# Minibinder design against a bacterial DinB-like domain-containing protein

Target sequence: MDTAARKKLIEQYRDGYRVMSEALKGISERELDARLPGKWSVREIVHHLADSEIVAAVRLRRIVAEDRPGIRATDMGGYARRLFYDRPIEGSMELFRIVRSSTAEILDRMTDAEWSREGIQSDGGRFPAEKWLDIFARHAETHADQIRRTRAGGK

Starting binder sequence: MSLREEVEEALKELYEKTGDKFLKKLMEELKKGRDLMDFEILVELYEYYNDEKVKKIYEKFMKEVYK

Co-folded model of the target and the binder:
Amino acid sequence: MDTAARKKLIEQYRDGYRVMSEALKGISERELDARLPGKWSVREIVHHLADSEIVAAVRLRRIVAEDRPGIRATDMGGYARRLFYDRPIEGSMELFRIVRSSTAEILDRMTDAEWSREGIQSDGGRFPAEKWLDIFARHAETHADQIRRTRAGGK
Amino acid sequence: MSLREEVEEALKELYEKTGDKFLKKLMEELKKGRDLMDFEILVELYEYYNDEKVKKIYEKFMKEVYK
């Protein structure tokens, strides 16, 4: 990944709170609890975004600060079942905003040395910081689209 | 082929190849039929394995999401 592509992804990452907020614009409590059959509600998606952001933020910090840390998979379905995803969304929205703001400050200061640092995947493969960015720069937009589809009844 | 079907196939192949107990857990979660699980399972697979099939599925669906 070249420097220009990296900067674009960092800007996409930073823009994630705005993208998420736009998808939720004008949402009612009834819409927050709407779901397609067998799917998560908008409320559950919002709490997932916040919890996955915490996990992602810790992983990035470990990759940069530690020497080849092990990257452990997280059971996000288990989080949704056990962390009370029927809560009001305000706290999770604020958590998502602040964690991304803090993480973006780190991303802005990283040089080629930091970007080449890596964790070790479950199969023994390498997980460089650039792969982290590729995944998490897109994560909010993916779920914003999911929120819009859920509000629209699956269209 | 649907996202669910592609993810199910990739999970099965990776489990057969690696024996990783986490993959068995993801296969159980996918059977519960939650939409978020299909996508998040794909992200977990892409994040945790260097597998060309997973990478192609991930890139395909990310491209479609942005359109």

All structures and binding effects below are computed predictions, not measurements, and may be mistaken.

## 1. p.Glu47Ile/p.Tyr66His

Binder Glu47 lay in helix 3 and Tyr66 in helix 4. Neither had assignable contacts, since the starting design could not be placed reliably on the target. What the pair produced was tighter predicted binding, and it was carried forward.

Ile47 packed against target Arg59, Phe127, Ile135 and Phe136, with its backbone hydrogen-bonded to Gln121, while His66 made no lasting contact. Isoleucine plausibly suited this largely nonpolar patch, but neither substitution was tested alone.

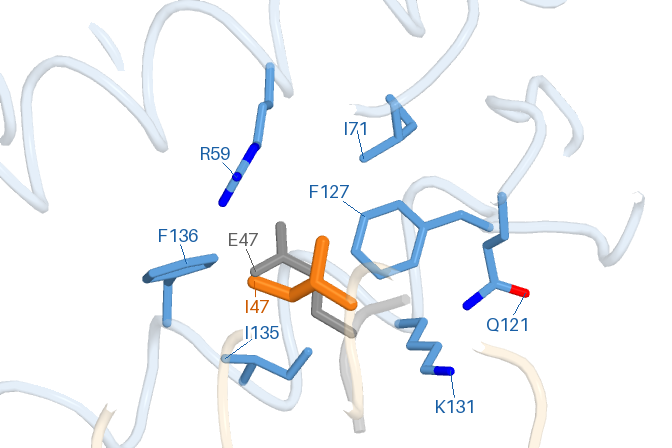
Binder p.Glu47Ile, with the old side chain gray, the new one orange, and target residues including Arg59, Phe127, Ile135 and Phe136 blue. These views use one predicted model apiece and draw its polar contacts as dashes; the discussion ignores those that don't recur across predictions.

## 2. p.Asn50Asp

Binder Asn50, in the loop after helix 3, hydrogen-bonded through its backbone to target Asp123. Scoring the substitution suggested better binding, and it was kept.

Asp50 retained that bond and added another from its backbone to target Gln121. Farther away, binder Arg34 gained a salt bridge with target Glu44, and binder Leu36 reached target His48. The benefit may have come from a small reseating of the binder, as the new charge had no evident partner.

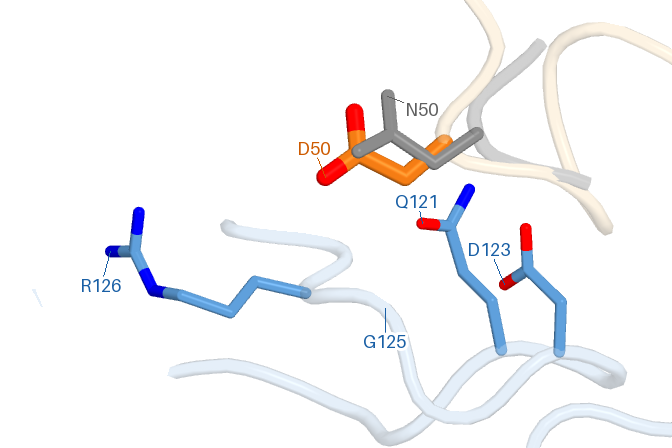
Binder p.Asn50Asp beside target Gln121, Asp123, Gly125 and Arg126.

## 3. p.Glu40Arg/p.Tyr46Phe/p.Met62Pro

In binder helix 3, Glu40 hydrogen-bonded to target His48, His139 and His143, and Tyr46 lay against target Lys131 and Ile135. Binder Met62, in helix 4, rested on target Arg138. The predicted effect on binding was strongly negative, and the variant was dropped.

No reliable pose remained. Arginine probably fitted the histidine cluster poorly, being longer than glutamate and opposite in charge, but proline could also have disrupted helix 4.

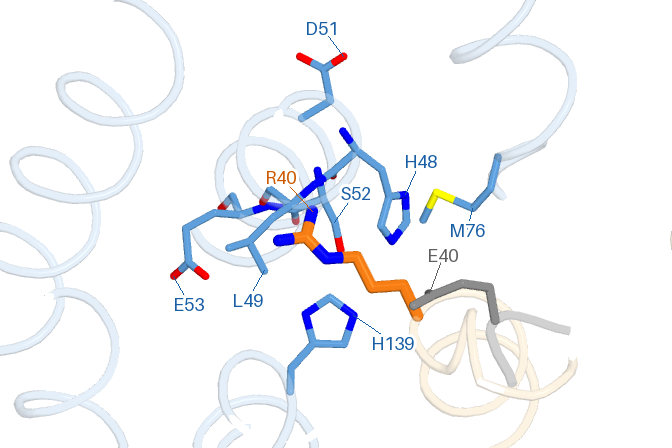
Binder p.Glu40Arg, laid onto the earlier design's pose, near target His48, Ser52 and His139.

## 4. p.Asp35Arg/p.Leu36Phe/p.Glu59Phe

In the loop before binder helix 3, Asp35 formed a salt bridge with target Lys39, and Leu36 touched target Trp40, His48 and His143. Binder Glu59, in helix 4, paired with target Arg138 near Asp134. Together the substitutions produced weaker predicted binding and were set aside.

Arg35 still touched target Lys39, Phe36 exchanged target His48 for Gln146, and Phe59 only grazed target Asp134. Both salt bridges disappeared, as did the bond from binder Asp50 to target Gln121, so the cost may have been shared.

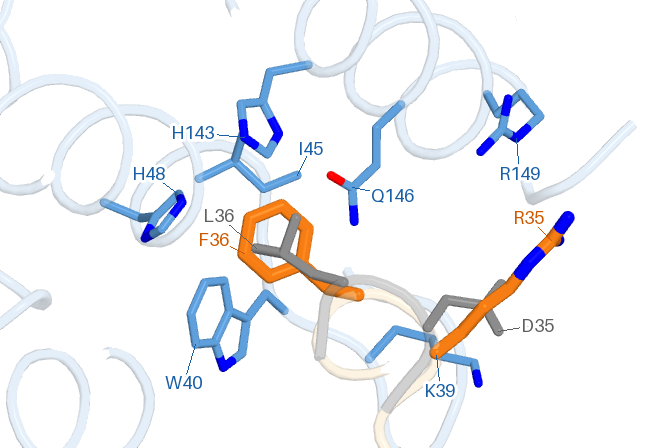
Binder p.Leu36Phe and p.Asp35Arg with target Lys39, Trp40, His48, His143 and Gln146.

## 5. p.Glu44Gln

Binder Glu44, in helix 3, packed against target Thr74 and hydrogen-bonded to its backbone. Scoring this removal of charge suggested poorer binding, so the best design so far kept its glutamate.

Gln44 preserved both interactions, and binder Phe61 even gained contact with target Thr142. The contacts did not explain the decline.

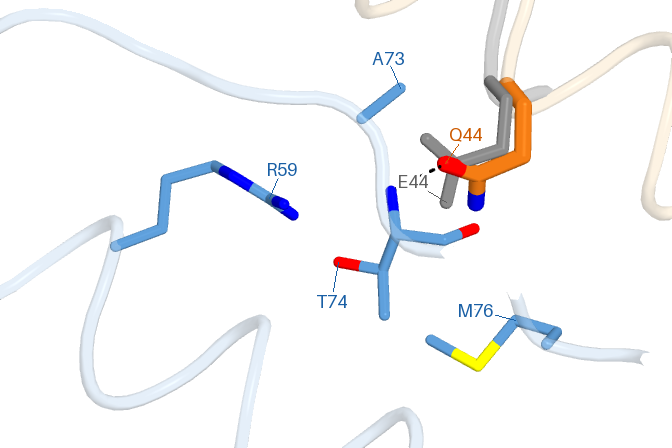
Binder p.Glu44Gln near target Arg59, Ala73, Thr74 and Met76.

## 6. p.Phe22Met/p.Glu29Gln/p.Leu36Glu

In binder helix 2, Phe22 covered target Ala73, Thr74 and Asp75, and Glu29 formed a salt bridge with target Arg81. Binder Leu36 sat against target Trp40, His48 and His143. The modelled effect on binding was sharply negative, and nothing was retained.

The binder no longer docked convincingly. Putting a carboxylate where leucine had packed among rings was a plausible cause, though the aromatic contact and salt bridge of helix 2 were removed at the same time.

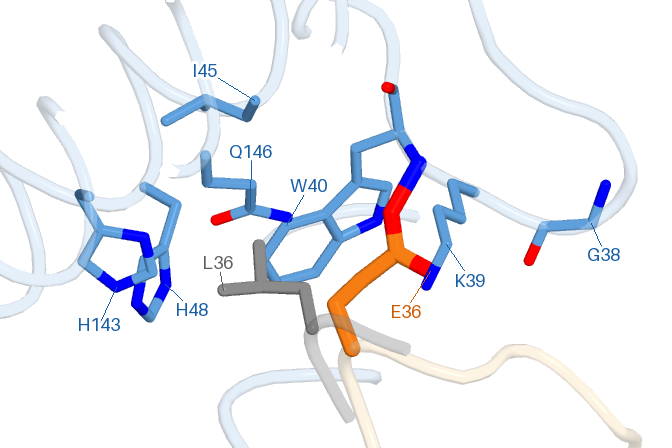
Binder p.Leu36Glu among target Trp40, His48, His143 and Gln146.

## 7. p.Tyr58Lys

Binder Tyr58, in helix 4, packed against target Ile135. What this substitution produced was much weaker predicted binding, and tyrosine stayed.

This single change was enough to leave the pose uncertain. Lysine probably covered the nonpolar target residue less well, and it brought positive charge toward target Arg138. The ring may also have supported the binder's own fold.

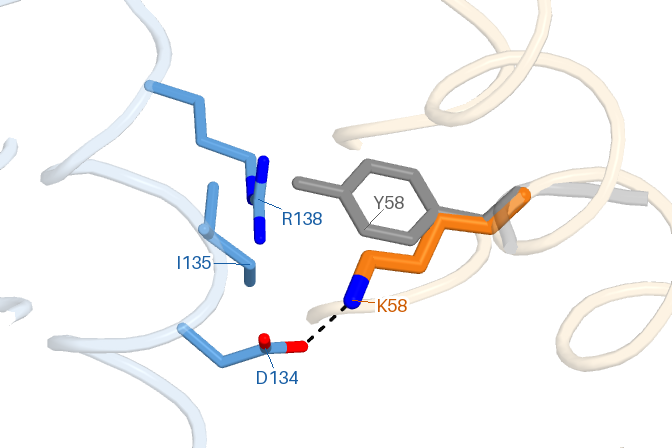
Binder p.Tyr58Lys beside target Asp134, Ile135 and Arg138.

## 8. p.Glu40Lys/p.Tyr49Phe

Binder Glu40 engaged the target's histidine cluster. Binder Tyr49, just after helix 3, lay on target Ser122 and Asp123 and bonded through its backbone to Gln121. Scoring the pair suggested far poorer binding, and it was discarded.

Again there was no dependable pose. Lysine cannot accept hydrogen bonds as glutamate does, whereas phenylalanine lacks only tyrosine's hydroxyl. Together with trial 3, this cast suspicion on positive charge at binder position 40, without isolating it.

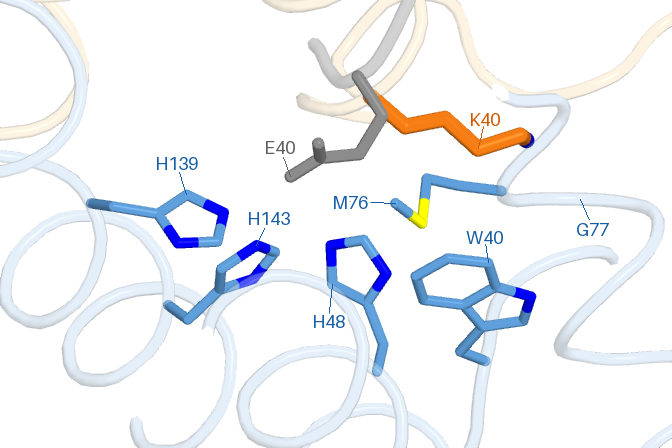
Binder p.Glu40Lys facing target His48, His139 and His143.

## 9. p.Phe22Arg/p.Arg34Leu/p.Glu44Asp

Binder Phe22 and Glu44 both touched target Thr74. The binder's loop residue Arg34 packed on target Trp40 and formed a salt bridge with target Glu44. The expected effect on binding was negative, and the best design so far stood.

Arg22 traded its packing for a hydrogen bond to target Ser122. Leu34 lost the salt bridge, and the shorter Asp44 lost the hydrogen bond to the target's Thr74 backbone. Binder Asp50 gained contact with target Gly125, but Leu36 and Met37 of the binder each shed some packing. The gains apparently did not offset these losses.

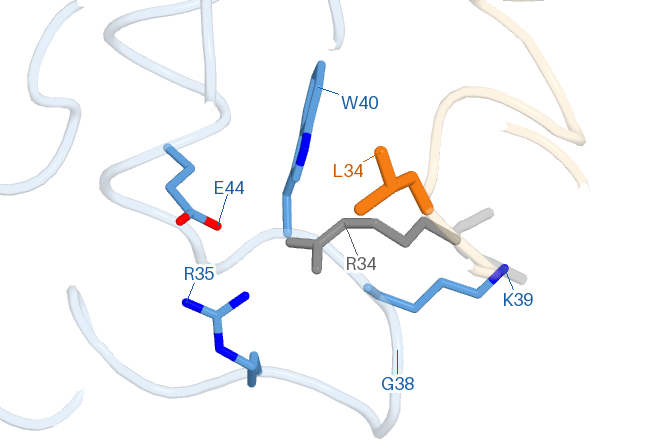
Binder p.Arg34Leu with target Arg35, Gly38, Trp40 and Glu44.

## 10. p.Asp35Gly/p.Met37Pro/p.Val43Ile

Binder Asp35 paired with target Lys39, and Met37, in the same loop, touched target Trp40 and Gly77. Binder Val43, in helix 3, only brushed target Ile135. What the combination produced was much tighter predicted binding, and all three were carried forward.

Gly35 gave up the salt bridge, Pro37 stayed on target Trp40, and Ile43 made only light contact. Their neighbours shifted: binder Arg34 replaced its packing on target Trp40 with a backbone hydrogen bond, and binder Leu36 moved from target His48 to Met76 and Gly77. Glycine permits unusual backbone angles and proline restricts them, so a better-fitting loop was a plausible explanation, although no substitution could be credited individually.

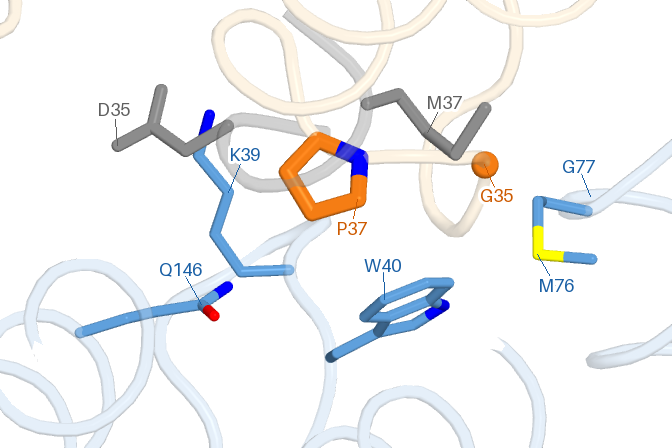
Binder p.Met37Pro and p.Asp35Gly near target Lys39, Trp40, Met76 and Gly77.

## 11. p.Arg34Glu/p.Ile43Arg

Binder Arg34 touched target Arg35, bonded to Trp40 and paired with the target's Glu44. Binder Ile43 lay at the edge of contact with target Ile135 and His139. Scoring the pair suggested poorer binding, and it was not adopted.

Glu34 had no persistent contact. Arg43 hydrogen-bonded to target Ser52 and His139 and packed against Ile135 and Phe136. Losing the loop's anchor may have outweighed these additions, or burying arginine may itself have been costly.

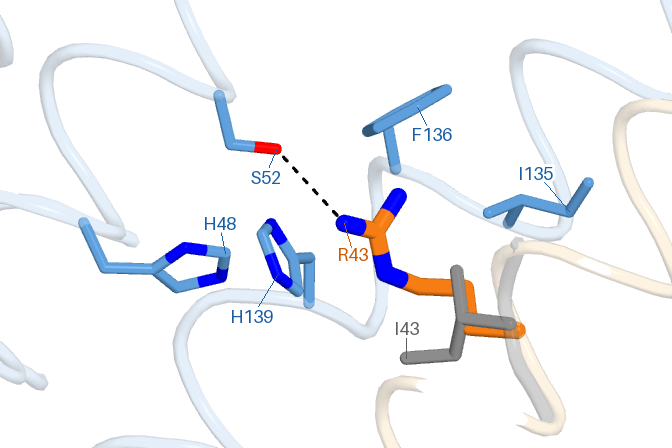
Binder p.Ile43Arg among target His48, Ser52, Ile135, Phe136 and His139.

## 12. p.Gly33Thr/p.Glu44Gln/p.Ile57Ala

The binder's loop residue Gly33 skimmed target Gly38, and binder Glu44 now only grazed target Thr74 and Met76. Binder Ile57, in helix 4, had no regular target contact. The predicted effect on binding was positive, and this became the best design so far.

Thr33 packed against target Gly38, while Gln44 remained marginal and Ala57 stayed out of contact. The added packing may have helped. Gln44 had been unfavorable alone in trial 5, so either its surroundings had changed enough to accept it or the other substitutions compensated.

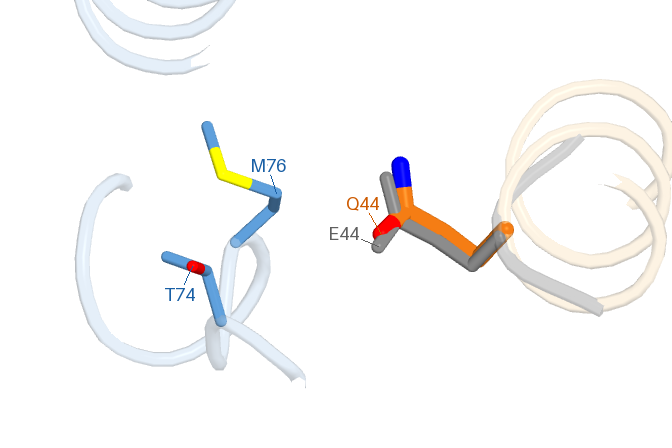
Binder p.Glu44Gln beside target Thr74 and Met76.

## 13. p.Arg34Gln/p.Leu36Gly/p.Tyr46Arg

Binder Arg34 held its salt bridge and backbone bonds to target Gly38 and Trp40. Binder Leu36 packed on target Trp40, Met76 and Gly77, and binder Tyr46 on target Lys131 and Ile135. The substitutions produced far weaker modelled binding and were dropped.

Gln34 scarcely reached target Lys39, Gly36 had no stable contact, and binder Pro37 left target Trp40. Arg46 kept its packing but lost a backbone bond to target Gln121 and put positive charge beside Lys131. Loop detachment and repulsion could both have contributed.

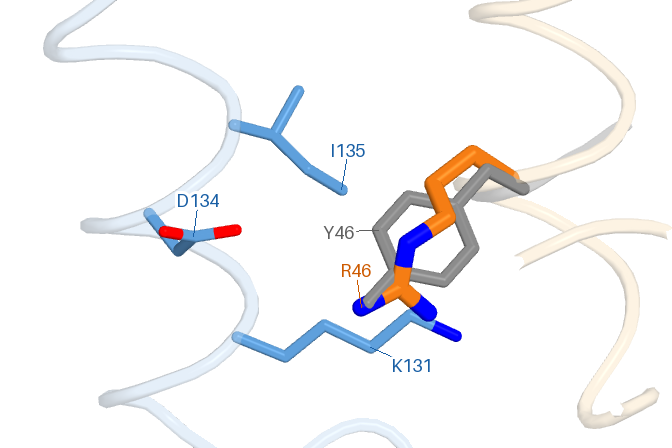
Binder p.Tyr46Arg next to target Lys131, Asp134 and Ile135.

## 14. p.Glu29Gln/p.Arg34Met

Binder Glu29 and Arg34 formed salt bridges with target Arg81 and Glu44, respectively. Scoring their neutral replacements suggested much poorer binding, and both charges were retained.

Gln29 made only faint contact, and binder Lys32 stopped packing on target Arg81. Met34 preserved the backbone bonds and packed along target Arg35, Gly38 and Lys39. That good fit suggested that the missing salt bridges mattered, though their contributions could not be separated.

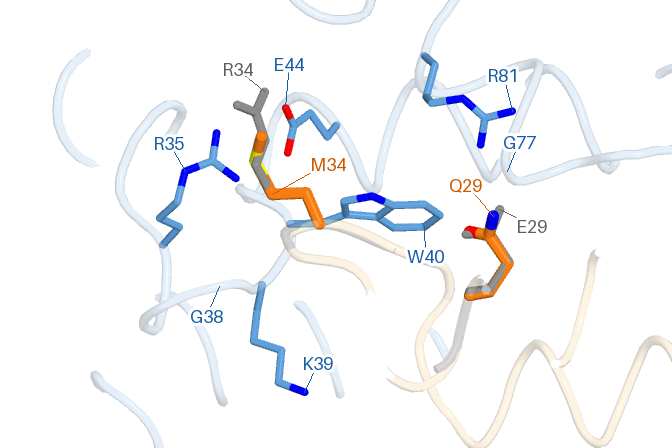
Binder p.Arg34Met and p.Glu29Gln with target Arg35, Gly38, Trp40, Glu44 and Arg81.

## 15. p.Arg34Phe/p.Pro37Val

Binder Arg34 linked the loop to target Gly38, Trp40 and Glu44, while binder Pro37 rested on target Trp40. The computed effect on binding was strongly negative, and neither substitution was kept.

Phe34 still touched target Arg35 and bonded to Trp40, but lost the salt bridge and the Gly38 bond. Val37 left target Trp40 and only brushed Lys39 and Gln146. The loop probably depended on charge pairing and backbone shape more than on hydrophobic bulk.

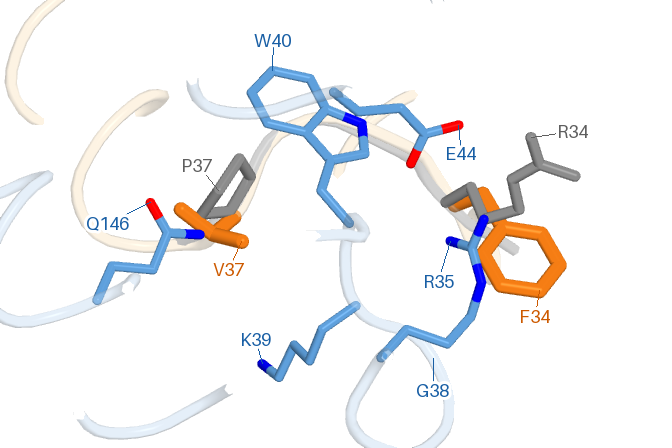
Binder p.Arg34Phe and p.Pro37Val near target Arg35, Gly38, Trp40 and Glu44.

## 16. p.Leu36Tyr/p.Asp50Gln

Binder Leu36 fitted against target Trp40, Met76 and Gly77. Binder Asp50 touched target Gly125 and bonded through its backbone to Asp123. What the pair produced was much weaker predicted binding, leaving the best design so far unchanged.

No trustworthy pose emerged. Tyrosine may have been too bulky for the leucine's site, and the longer glutamine may have disturbed the turn after helix 3.

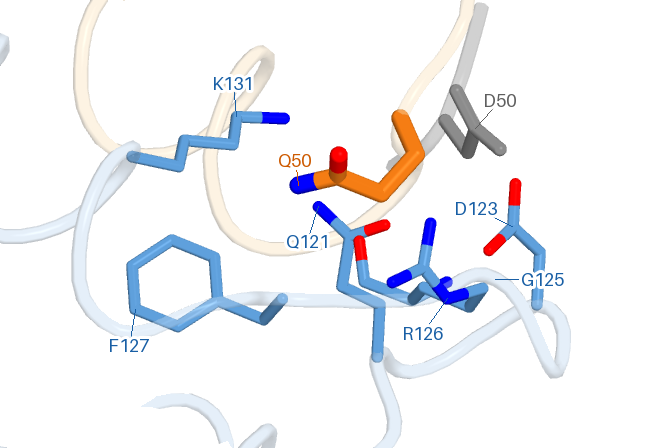
Binder p.Asp50Gln, laid onto the earlier design's pose, near target Gln121, Asp123, Gly125 and Arg126.

## 17. p.Thr33Gly/p.Ile47Glu/p.Asp50Asn

These substitutions restored starting residues. Binder Thr33 had touched target Gly38, binder Ile47 target Phe127 and Ile135, and binder Asp50 target Asp123 and Gly125. Scoring the reversions suggested poorer binding, and they were set aside.

Gly33 lost most of its contact. Glu47 still packed and formed a salt bridge with target Arg59, while Asn50 added hydrogen bonds to target Gln121, Lys131 and Arg126. However, binder Tyr46 and Tyr48 lost backbone bonds to target Gln121 and Ser122, respectively. The new polar contacts may have come at the expense of backbone alignment.

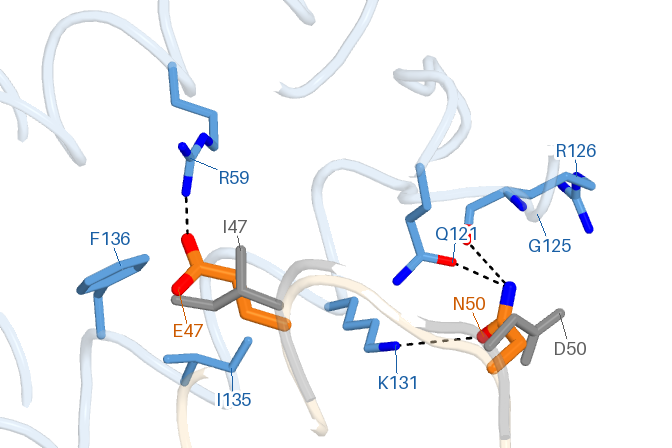
Binder p.Ile47Glu and p.Asp50Asn with target Arg59, Gln121, Arg126, Lys131 and Ile135.

## 18. p.Phe39Tyr/p.Tyr49Phe/p.Phe61Leu

Binder Phe39, in helix 3, lay on target Thr142, His143 and Gln146, and binder Phe61, in helix 4, also touched Thr142. Binder Tyr49 covered target Ser122 and Asp123. The predicted effect on binding was negative, and the variant was not adopted.

Tyr39 added a hydrogen bond to target His143, and Phe49 kept the tyrosine's contacts. Leu61 lost target Thr142, which binder Val65 picked up, and binder Ile47 lost target Phe127. Poorer packing was a possible cause. The intact contacts of Phe49 also strengthened the suspicion of Lys40 in trial 8.

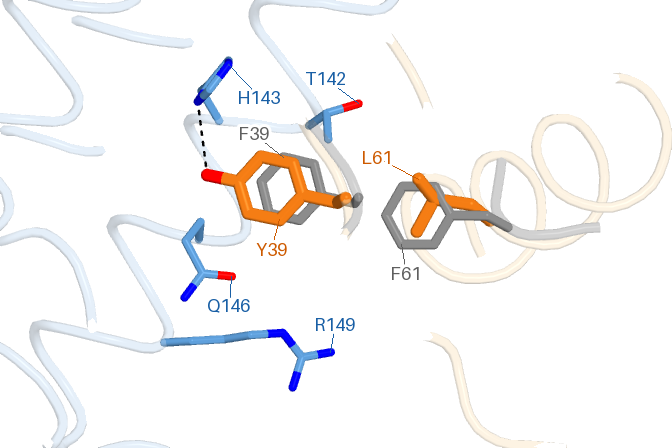
Binder p.Phe39Tyr and p.Phe61Leu against target Thr142, His143 and Gln146.

## 19. p.Lys21Glu/p.Ile47Gln

Binder Lys21, in helix 2, had no consistent target contact, while binder Ile47 packed on target Phe127 and Ile135. What the pair produced was essentially unaltered predicted binding, and the best design so far was retained.

Glu21 also stayed clear. Gln47 kept the packing, reached target Phe136 and hydrogen-bonded to Arg59, while binder Tyr46 lost its backbone bond to target Gln121. The site apparently accepted a polar side chain able to both pack and reach the arginine.

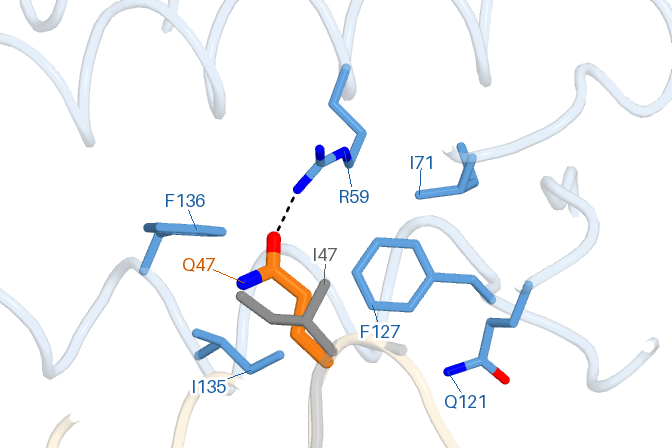
Binder p.Ile47Gln among target Arg59, Gln121, Phe127, Ile135 and Phe136.

## The best design and what the target favored

The best design overall came from trial 12. It had a confidently modelled interface and far better predicted binding than the start, and it carried p.Gly33Thr/p.Asp35Gly/p.Met37Pro/p.Val43Ile/p.Glu44Gln/p.Glu47Ile/p.Asn50Asp/p.Ile57Ala/p.Tyr66His.

Final binder sequence: MSLREEVEEALKELYEKTGDKFLKKLMEELKKTRGLPDFEILIQLYIYYDDEKVKKAYEKFMKEVHK

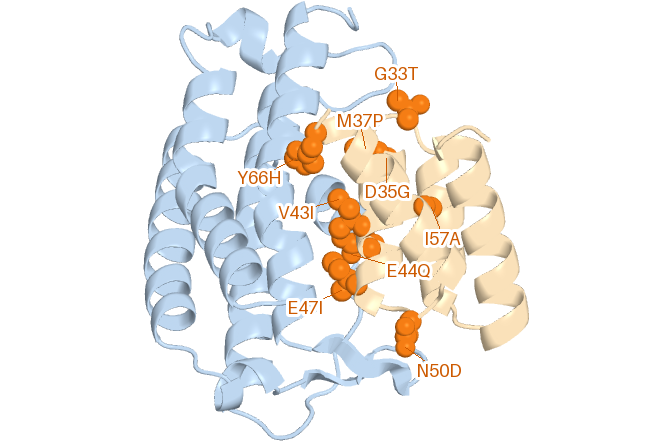
The whole final complex, with the target pale blue, the binder pale orange and the side chains that differ from the start as orange spheres.

The predictions favored an interface centred on binder helix 3, with Glu40 facing target His48, His139 and His143, and aromatic residues at binder positions 39, 46, 48 and 49. The binder backbone from 46 to 50 bonded along target Gln121 to Asp123. Aspartate was preferred to asparagine at binder position 50, while position 47 appeared to accept isoleucine or glutamine against target Phe127 and Ile135.

In the preceding binder loop, the predictions favored Arg34 paired with target Glu44, a medium-sized nonpolar Leu36 against target Trp40 and Met76, and Gly35 with Pro37 to shape the backbone. On the flanks, binder Phe22 packed on target Ala73 and Thr74, binder Glu29 paired with target Arg81, and binder Phe61 covered target Thr142. Binder Tyr58 was clearly preferred to lysine.

The predictions argued against positive charge at binder positions 40, 46 and 58, replacing Arg34 or Leu36, and accepting extra side-chain hydrogen bonds at the cost of packing or backbone pairing. Most of these preferences were inferred from combined substitutions, so they are less certain than the single-substitution results at positions 50 and 58.